The target is a DUF1284 domain-containing protein from Rhizobium, or possibly one domain of it: MVPVRLRGHHFLCVLTYRGYGYTEPFVENMTRLVGEIEAGRPVILCKGPDDICGGFTQHCRTVSDHDCGQPHTREMDQTAVEAINALVPVQSGEPFVMDAAMIAALRSGFADNSIRKACLRCSWSDFCTQIAREEYADVKLFET

The starting design is a 68-residue minibinder: NEAERLRRVFYEFKRELERRGSPLELFMDDDGSFYLRRGDRVFVYFPKNAKAKDAVLILRAFIKEFAR

Modelled complex:
Amino acid sequence: MVPVRLRGHHFLCVLTYRGYGYTEPFVENMTRLVGEIEAGRPVILCKGPDDICGGFTQHCRTVSDHDCGQPHTREMDQTAVEAINALVPVQSGEPFVMDAAMIAALRSGFADNSIRKACLRCSWSDFCTQIAREEYADVKLFET
Amino acid sequence: NEAERLRRVFYEFKRELERRGSPLELFMDDDGSFYLRRGDRVFVYFPKNAKAKDAVLILRAFIKEFAR
Repeated sequence: MVPVRLRGHHFLCVLTYRGYGYTEPFVENMTRLVGEIEAGRPVILCKGPDDICGGFTQHCRTVSDHDCGQPHTREMDQTAVEAINALVPVQSGEPFVMDAAMIAALRSGFADNSIRKACLRCSWSDFCTQIAREEYADVKLFET
Repeated sequence: NEAERLRRVFYEFKRELERRGSPLELFMDDDGSFYLRRGDRVFVYFPKNAKAKDAVLILRAFIKEFAR
């Protein structure tokens, strides 16, 4: 099965994903991808726009000012990968499964803020902090 | 009853944005979902089964960041 392409900072976003996002097509796409990851579809680390970003580029979709190709977003990715690698190794170029044990480890680091440097300027940052405080209730990936 | 709380959140924020003369607006679709927008620019989407508490937190953050 073709791996889900995930960019660096989206490894953090999936931890707190509760079904909210920028547009309806974005939410539909991200919910589908998160469900596939939970079911064992491998992921592969990518640079730049990934499969979650793919929810923006359709002719018939609601116009959004969000642009996943911006340089600052690539910097967020690098920051996130560095923080995650300190906790759980993520190999570039090789697909892997994000299983429940990996997600639990990442969520622990997310809750104590040790891997959240990339989130500092994210519009969603406070919301994601609250989800971690709720011990990830009602998330879409390995619901607790 | 959660749907009722969510609709209350929608109208409370909508009235506040209108009272402030904000360029941001809340728009509800026929299915009860809604979104925060400025003209054609959509900032965030809320499905009809969104939690009212989540909507409050998200709306506060986005309105603070994007209101002028």

The site centres on the target's R18–T23 loop and its nearby helical residues W124 and F127. The binder's third strand pairs with the backbone of target G21, the following loop meets target Y20, and its second helix covers target Y20, W124 and F127. All structures and outcomes here are computed, not measured, and real binding may differ.

Each mutant is made from the best design so far, the parent, and compared with it. Substituted residues always belong to the binder, and their contact partners to the target.

Y45, on the third strand, hydrogen-bonds through its backbone to target G21 and rests against T23, E24 and V27. On the helix, I58 touches target Y20, W124 and F127, and F62 touches S123 and W124. What do Y45T, I58Y and F62H do together?

Result: Predicted affinity decreases sharply. T45 adds hydrogen bonds to the Y22 backbone but gives up the ring's packing, Y58 loses Y20, and H62 bonds to the S123 backbone while losing W124. The new hydrogen bonds apparently cannot repay the lost nonpolar contact.

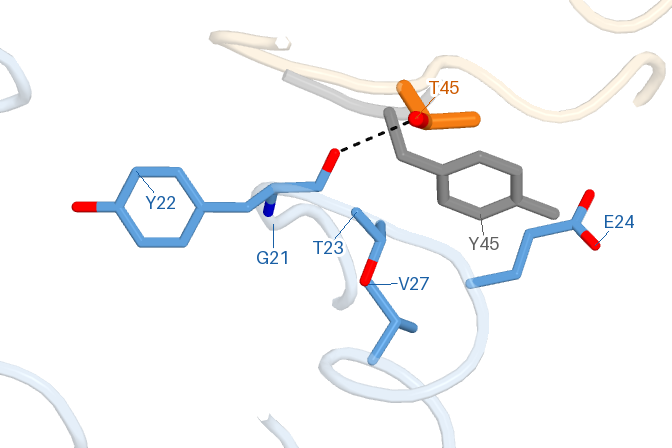
Y45T beside target G21, Y22, T23, E24 and V27, with the old side chain gray, the new one orange and target residues blue. Only one of the repeated predictions is pictured each time, with dashes for its possible hydrogen bonds; only those that persist from model to model count as bonds in the text.

On the same strand, V44 lies against target W124, and F46 grazes Y20. How does a mutant with V44L and F46P fare?

Result: The pair is predicted to impair binding severely. Neither new residue holds a steady contact, and the binder shifts, meeting target V63 and losing its bond to G21. Proline lacks a backbone NH and suits strands poorly, a plausible cause, though leucine may contribute.

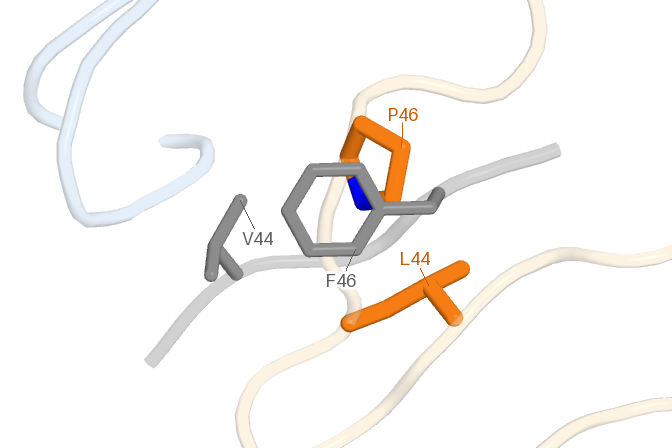
V44L and F46P, with the old binder overlaid on the new pose.

D29, on the first strand, has no steady target contact, while Y45 covers target T23, E24 and V27. What follows from D29N and Y45W?

Result: Predicted affinity increases, and this mutant becomes the parent. W45 keeps the same neighbours and the backbone bond to G21. Its larger ring probably covers the patch more fully, although the effect of D29N cannot be separated out.

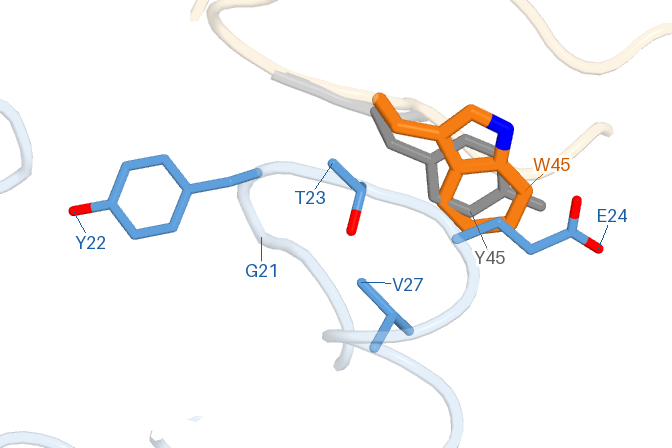
Y45W with target G21, Y22, T23, E24 and V27.

In this parent, V42 pairs with the backbone of target V63, V44 touches W124, and I58 sits among Y20, W124 and F127. What is the effect of V42S, V44E and I58F?

Result: These substitutions are expected to reduce affinity greatly. S42 loses contact, E44 only brushes Y22, F58 retains just W124, and binder W45 loses its bond to G21. A carboxylate probably suits the tryptophan surface poorly, and a rigid ring may not fit where isoleucine does.

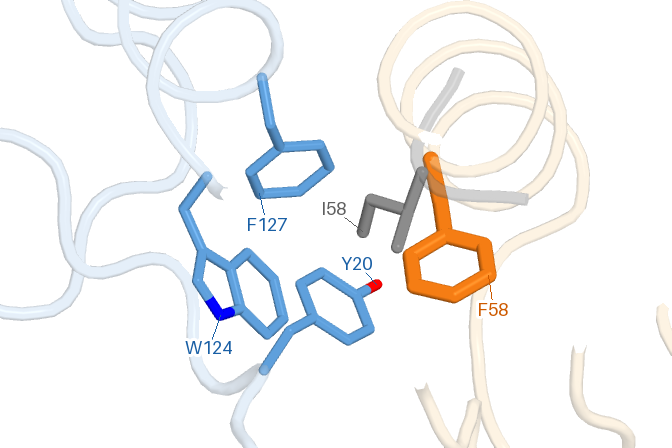
I58F with target Y20, W124 and F127.

Strand residue F46 now leans on target Y20, and helix residue A61 just reaches S123. What happens with F46R and A61S?

Result: There is a large decrease in predicted affinity. In a shifted pose, S61 bonds to the backbone of S123, D126 and F127, and binder K64 forms a salt bridge with D126. However, R46 leaves Y20, and the strand loses its hold on target G21 and W124, which likely outweighs those gains.

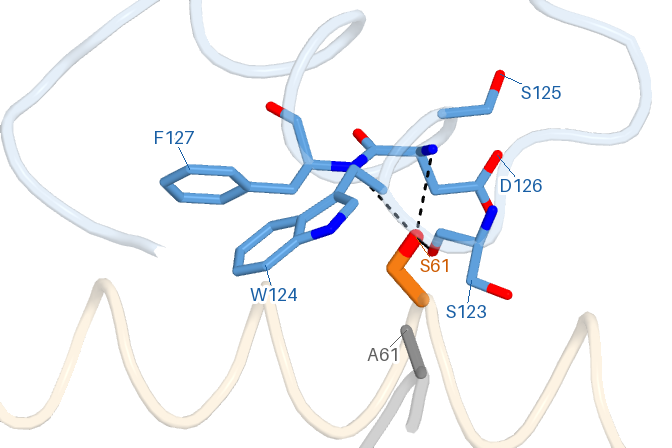
A61S with target residues S123 through F127.

Loop residue D40 lightly touches target V63, and W45 spans T23, E24 and V27. How do D40E and W45Q compare with the parent?

Result: This mutant is predicted to impair binding. E40 has no steady contact. Q45 keeps the G21 bond and adds one to the E24 backbone, but the ring's packing disappears. As with threonine, a polar side chain seems a poor replacement for an aromatic one here.

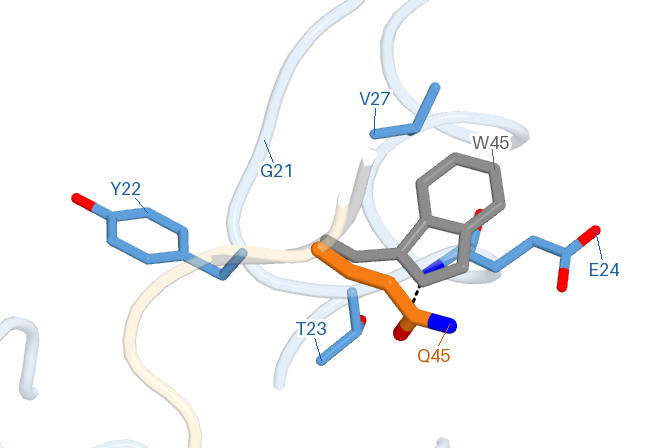
W45Q with target G21, Y22, T23, E24 and V27.

Strand residue R41 forms a salt bridge with target D65, loop residue A50 touches Y20, and F62 meets S123 and W124. What do R41L, A50L and F62M bring?

Result: Predicted affinity decreases markedly. L41 trades the salt bridge for contact with target T62, while L50 and M62 keep their neighbours. Binder F46 loses its packing with Y20, K51 its bond to Y20, and E65 its bond to S123. Extra bulk at position 50 may disturb the fit around Y20, but no substitution is isolated.

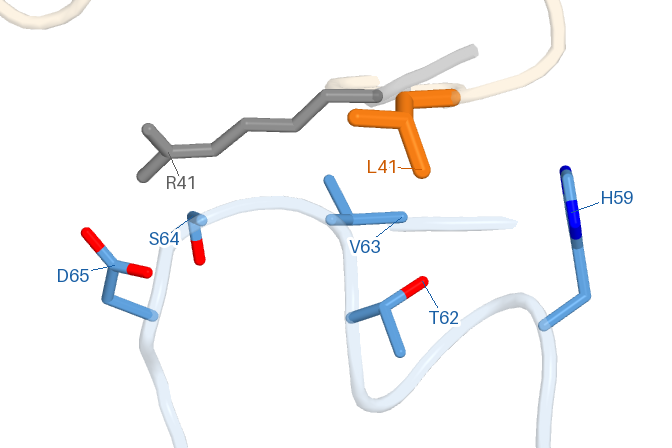
R41L with target H59, T62, V63, S64 and D65.

Loop residue D30 makes no steady target contact, and strand residue F43 skims target Y22. What comes of D30K and F43L?

Result: Predicted affinity is essentially unchanged, so the parent stays. L43 lightly touches Y22, T62 and V63, and binder F62 gains contact with Y22. Neither replaced side chain appears to carry much of the interface.

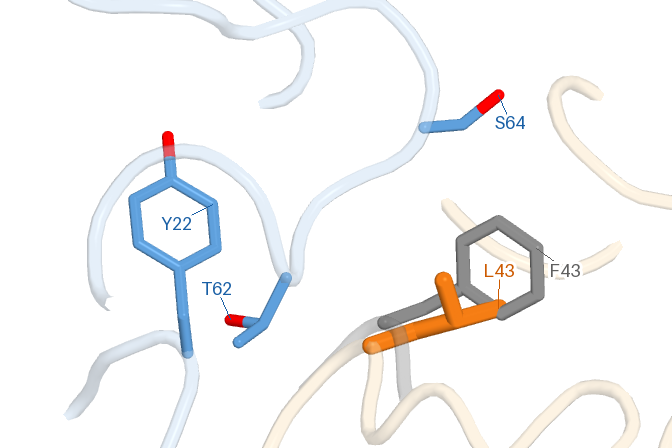
F43L with target Y22, T62 and S64.

R41 pairs with target D65, V42 bonds to the V63 backbone, and the binder's helical E65 hydrogen-bonds to S123. What is expected of R41K, V42I and E65Q?

Result: Affinity is expected to stay about the same, and the substitutions are not kept. K41 exchanges the salt bridge for a bond to the target T62 backbone and contact with V63. I42 and Q65 preserve their hydrogen bonds and add packing, so gains and losses may balance.

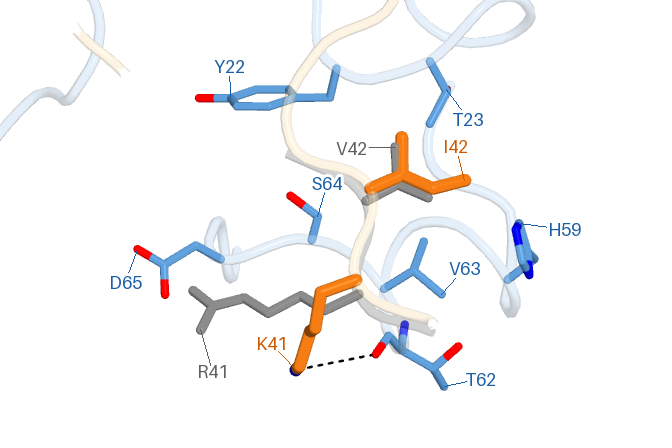
V42I and R41K with target Y22, T23, H59 and T62 through D65.

V42 has its backbone bond to target V63, F43 grazes Y22, and helix residue L57 lies on F127 and Q130. What about V42E, F43L and L57I?

Result: The combination is expected to enhance affinity and becomes the parent. E42 now rests on T23 in place of the V63 bond, L43 meets V63, and I57 adds D126. Binder K51 also reaches R18, and F62 reaches Y22, although D54 sits near the like-charged target E134. Broader packing may explain the gain. F43L is neutral alongside D30K, which points toward the other substitutions or a joint effect.

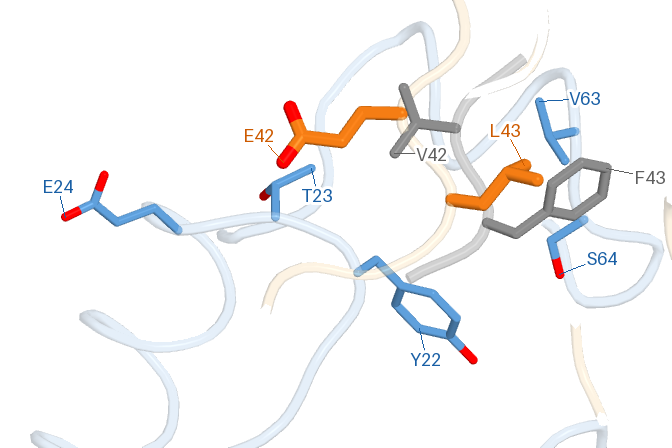
V42E and F43L with target Y22, T23, E24, V63 and S64.

V44 contacts target W124, while F46 and A50 both contact Y20. How does the design respond to V44L, F46S and A50I?

Result: Predicted affinity decreases steeply. All keep their partners, and L44 adds a backbone bond to Y22, but binder K51 loses its bond to Y20 and its contact with R18. Removing a ring at position 46 and enlarging position 50 may spoil the enclosure of Y20.

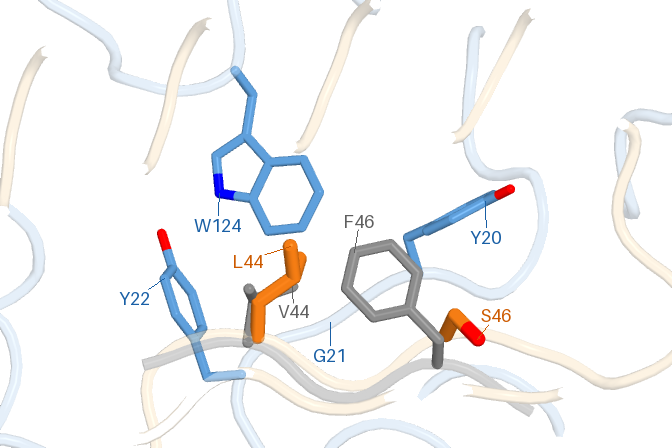
V44L and F46S with target Y20, G21, Y22 and W124.

Binder R20, on the first helix, has no steady target contact. R41 now only brushes target T62 and V63, as A61 does S123. What do R20E, R41V and A61S change?

Result: Little changes in predicted affinity, and the parent is retained. E20 stays out of contact, V41 settles against T62, and S61 skims S123 and D126. Tolerance of A61S here suggests that F46R drives the loss when those two are paired.

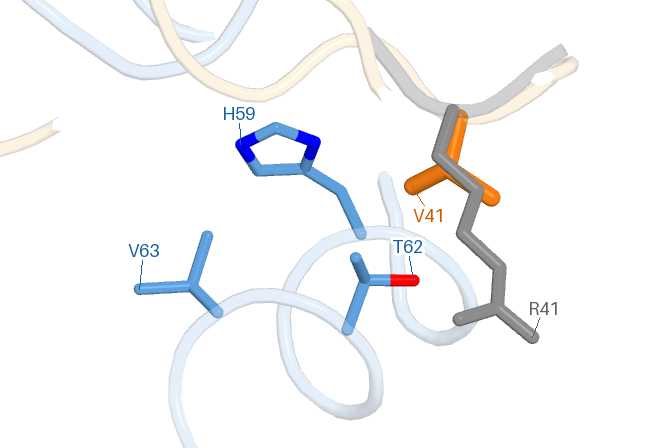
R41V with target H59, T62 and V63.

E42 touches target T23, and F46 touches Y20. On the helix, D54 forms a salt bridge with target R18, hydrogen-bonds to Y20 and contacts F127. What is the outcome of E42D, F46R and D54E?

Result: The set is predicted to impair binding greatly. The binder cannot be placed reliably, so contacts offer no explanation. F46R is again a suspect, and lengthening D54 could misalign its polar bonds, but both ideas are conjecture.

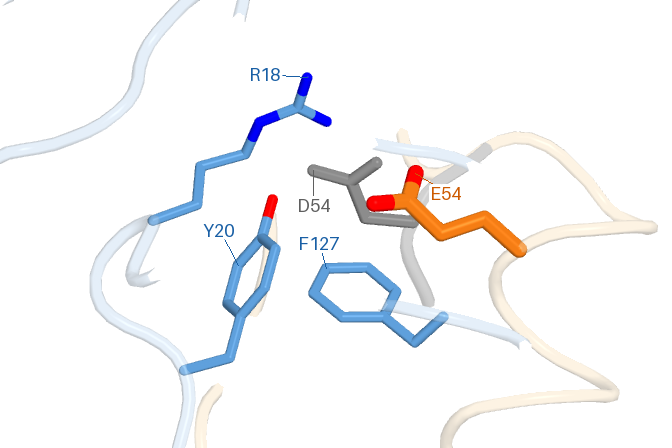
D54E with target R18, Y20 and F127.

Loop residue P47 sits against target Y20, and I57 meets D126, F127 and Q130. Where do P47F and I57M lead?

Result: A large reduction in affinity is expected. F47 still touches Y20, but M57 loses D126, and binder K51 no longer nestles against R18 or D138. Proline's rigidity may help to position the loop that carries K51.

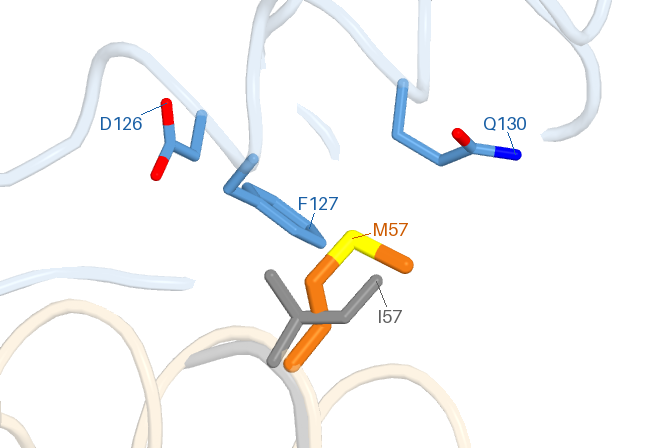
I57M with target D126, F127 and Q130.

K51 contacts target R18, bonds through its backbone to Y20 and forms a salt bridge with D138. I57 touches target D126, F127 and Q130, and I58 touches Y20, W124 and F127. How do K51T, I57L and I58F perform?

Result: Predicted affinity decreases substantially. T51 keeps only the Y20 bond, and L57 loses D126. F58 retains its neighbours, but binder F62 loses Y22 and W124. The missing salt bridge and crowding by the new ring are both plausible causes.

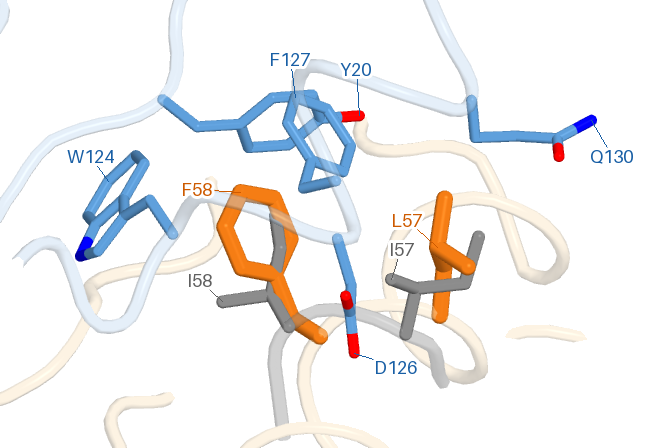
I58F and I57L with target Y20, W124, D126, F127 and Q130.

R41 grazes target T62 and V63, loop residue N49 has no steady contact, and binder E65 bonds to S123. What do R41V, N49T and E65K do?

Result: Binding is predicted to remain similar, and the parent stands. V41 lies against T62 and V63, and T49 still lacks a steady partner. K65 keeps the S123 bond and adds a salt bridge with target D65 and a bond to the R121 backbone. Such polar contacts may gain little over contact with water.

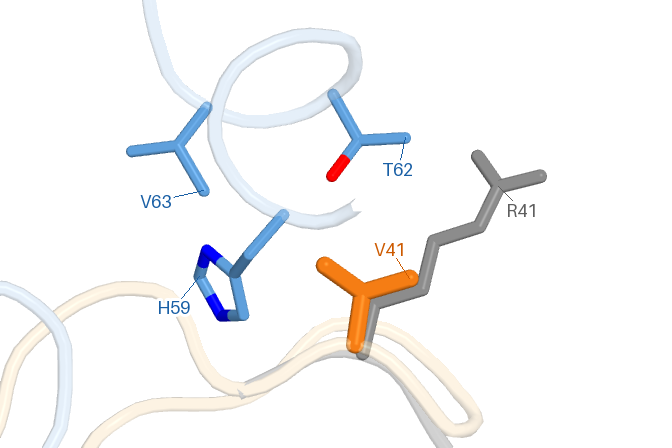
R41V beside target H59, T62 and V63.

The best design overall carries D29N, V42E, F43L, Y45W and L57I, which together are predicted to improve binding over the start: NEAERLRRVFYEFKRELERRGSPLELFMNDDGSFYLRRGDRELVWFPKNAKAKDAVIILRAFIKEFAR

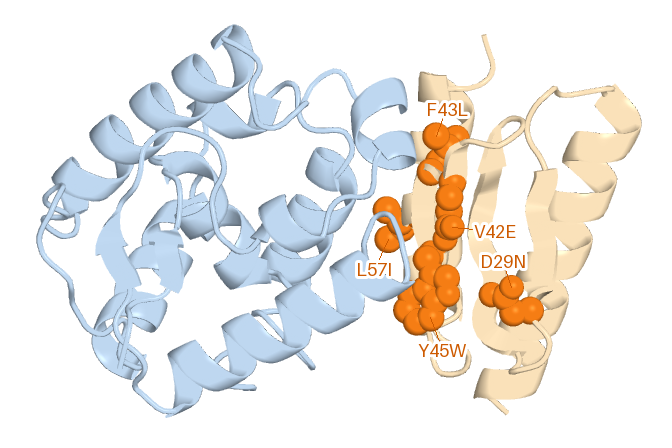
The final complex, with the target pale blue, the binder pale orange and side chains that differ from the start as orange spheres.

The predictions favor a binder strand paired with target G21, with a large aromatic residue at position 45 over target T23, E24 and V27. Around target Y20, they favor binder F46, a rigid P47 and a small A50. Against target W124 and F127, they favor the branched V44, I57 and I58 together with aromatic F62. Binder K51 and D54 supply charges that complement target D138 and R18, while E42 and L43 add contact with target T23 and V63.

Binder positions 20, 30, 41, 43, 49, 61 and 65 accept some substitutions with little predicted effect. The changes to avoid are polar replacements at 45, loss of the ring at 46, aromatic residues at 58 and larger side chains at 44 or 50, although each is seen only alongside other substitutions. Overall, the predictions favor preserving the close fit around the target's aromatic residues over trading it for extra hydrogen bonds.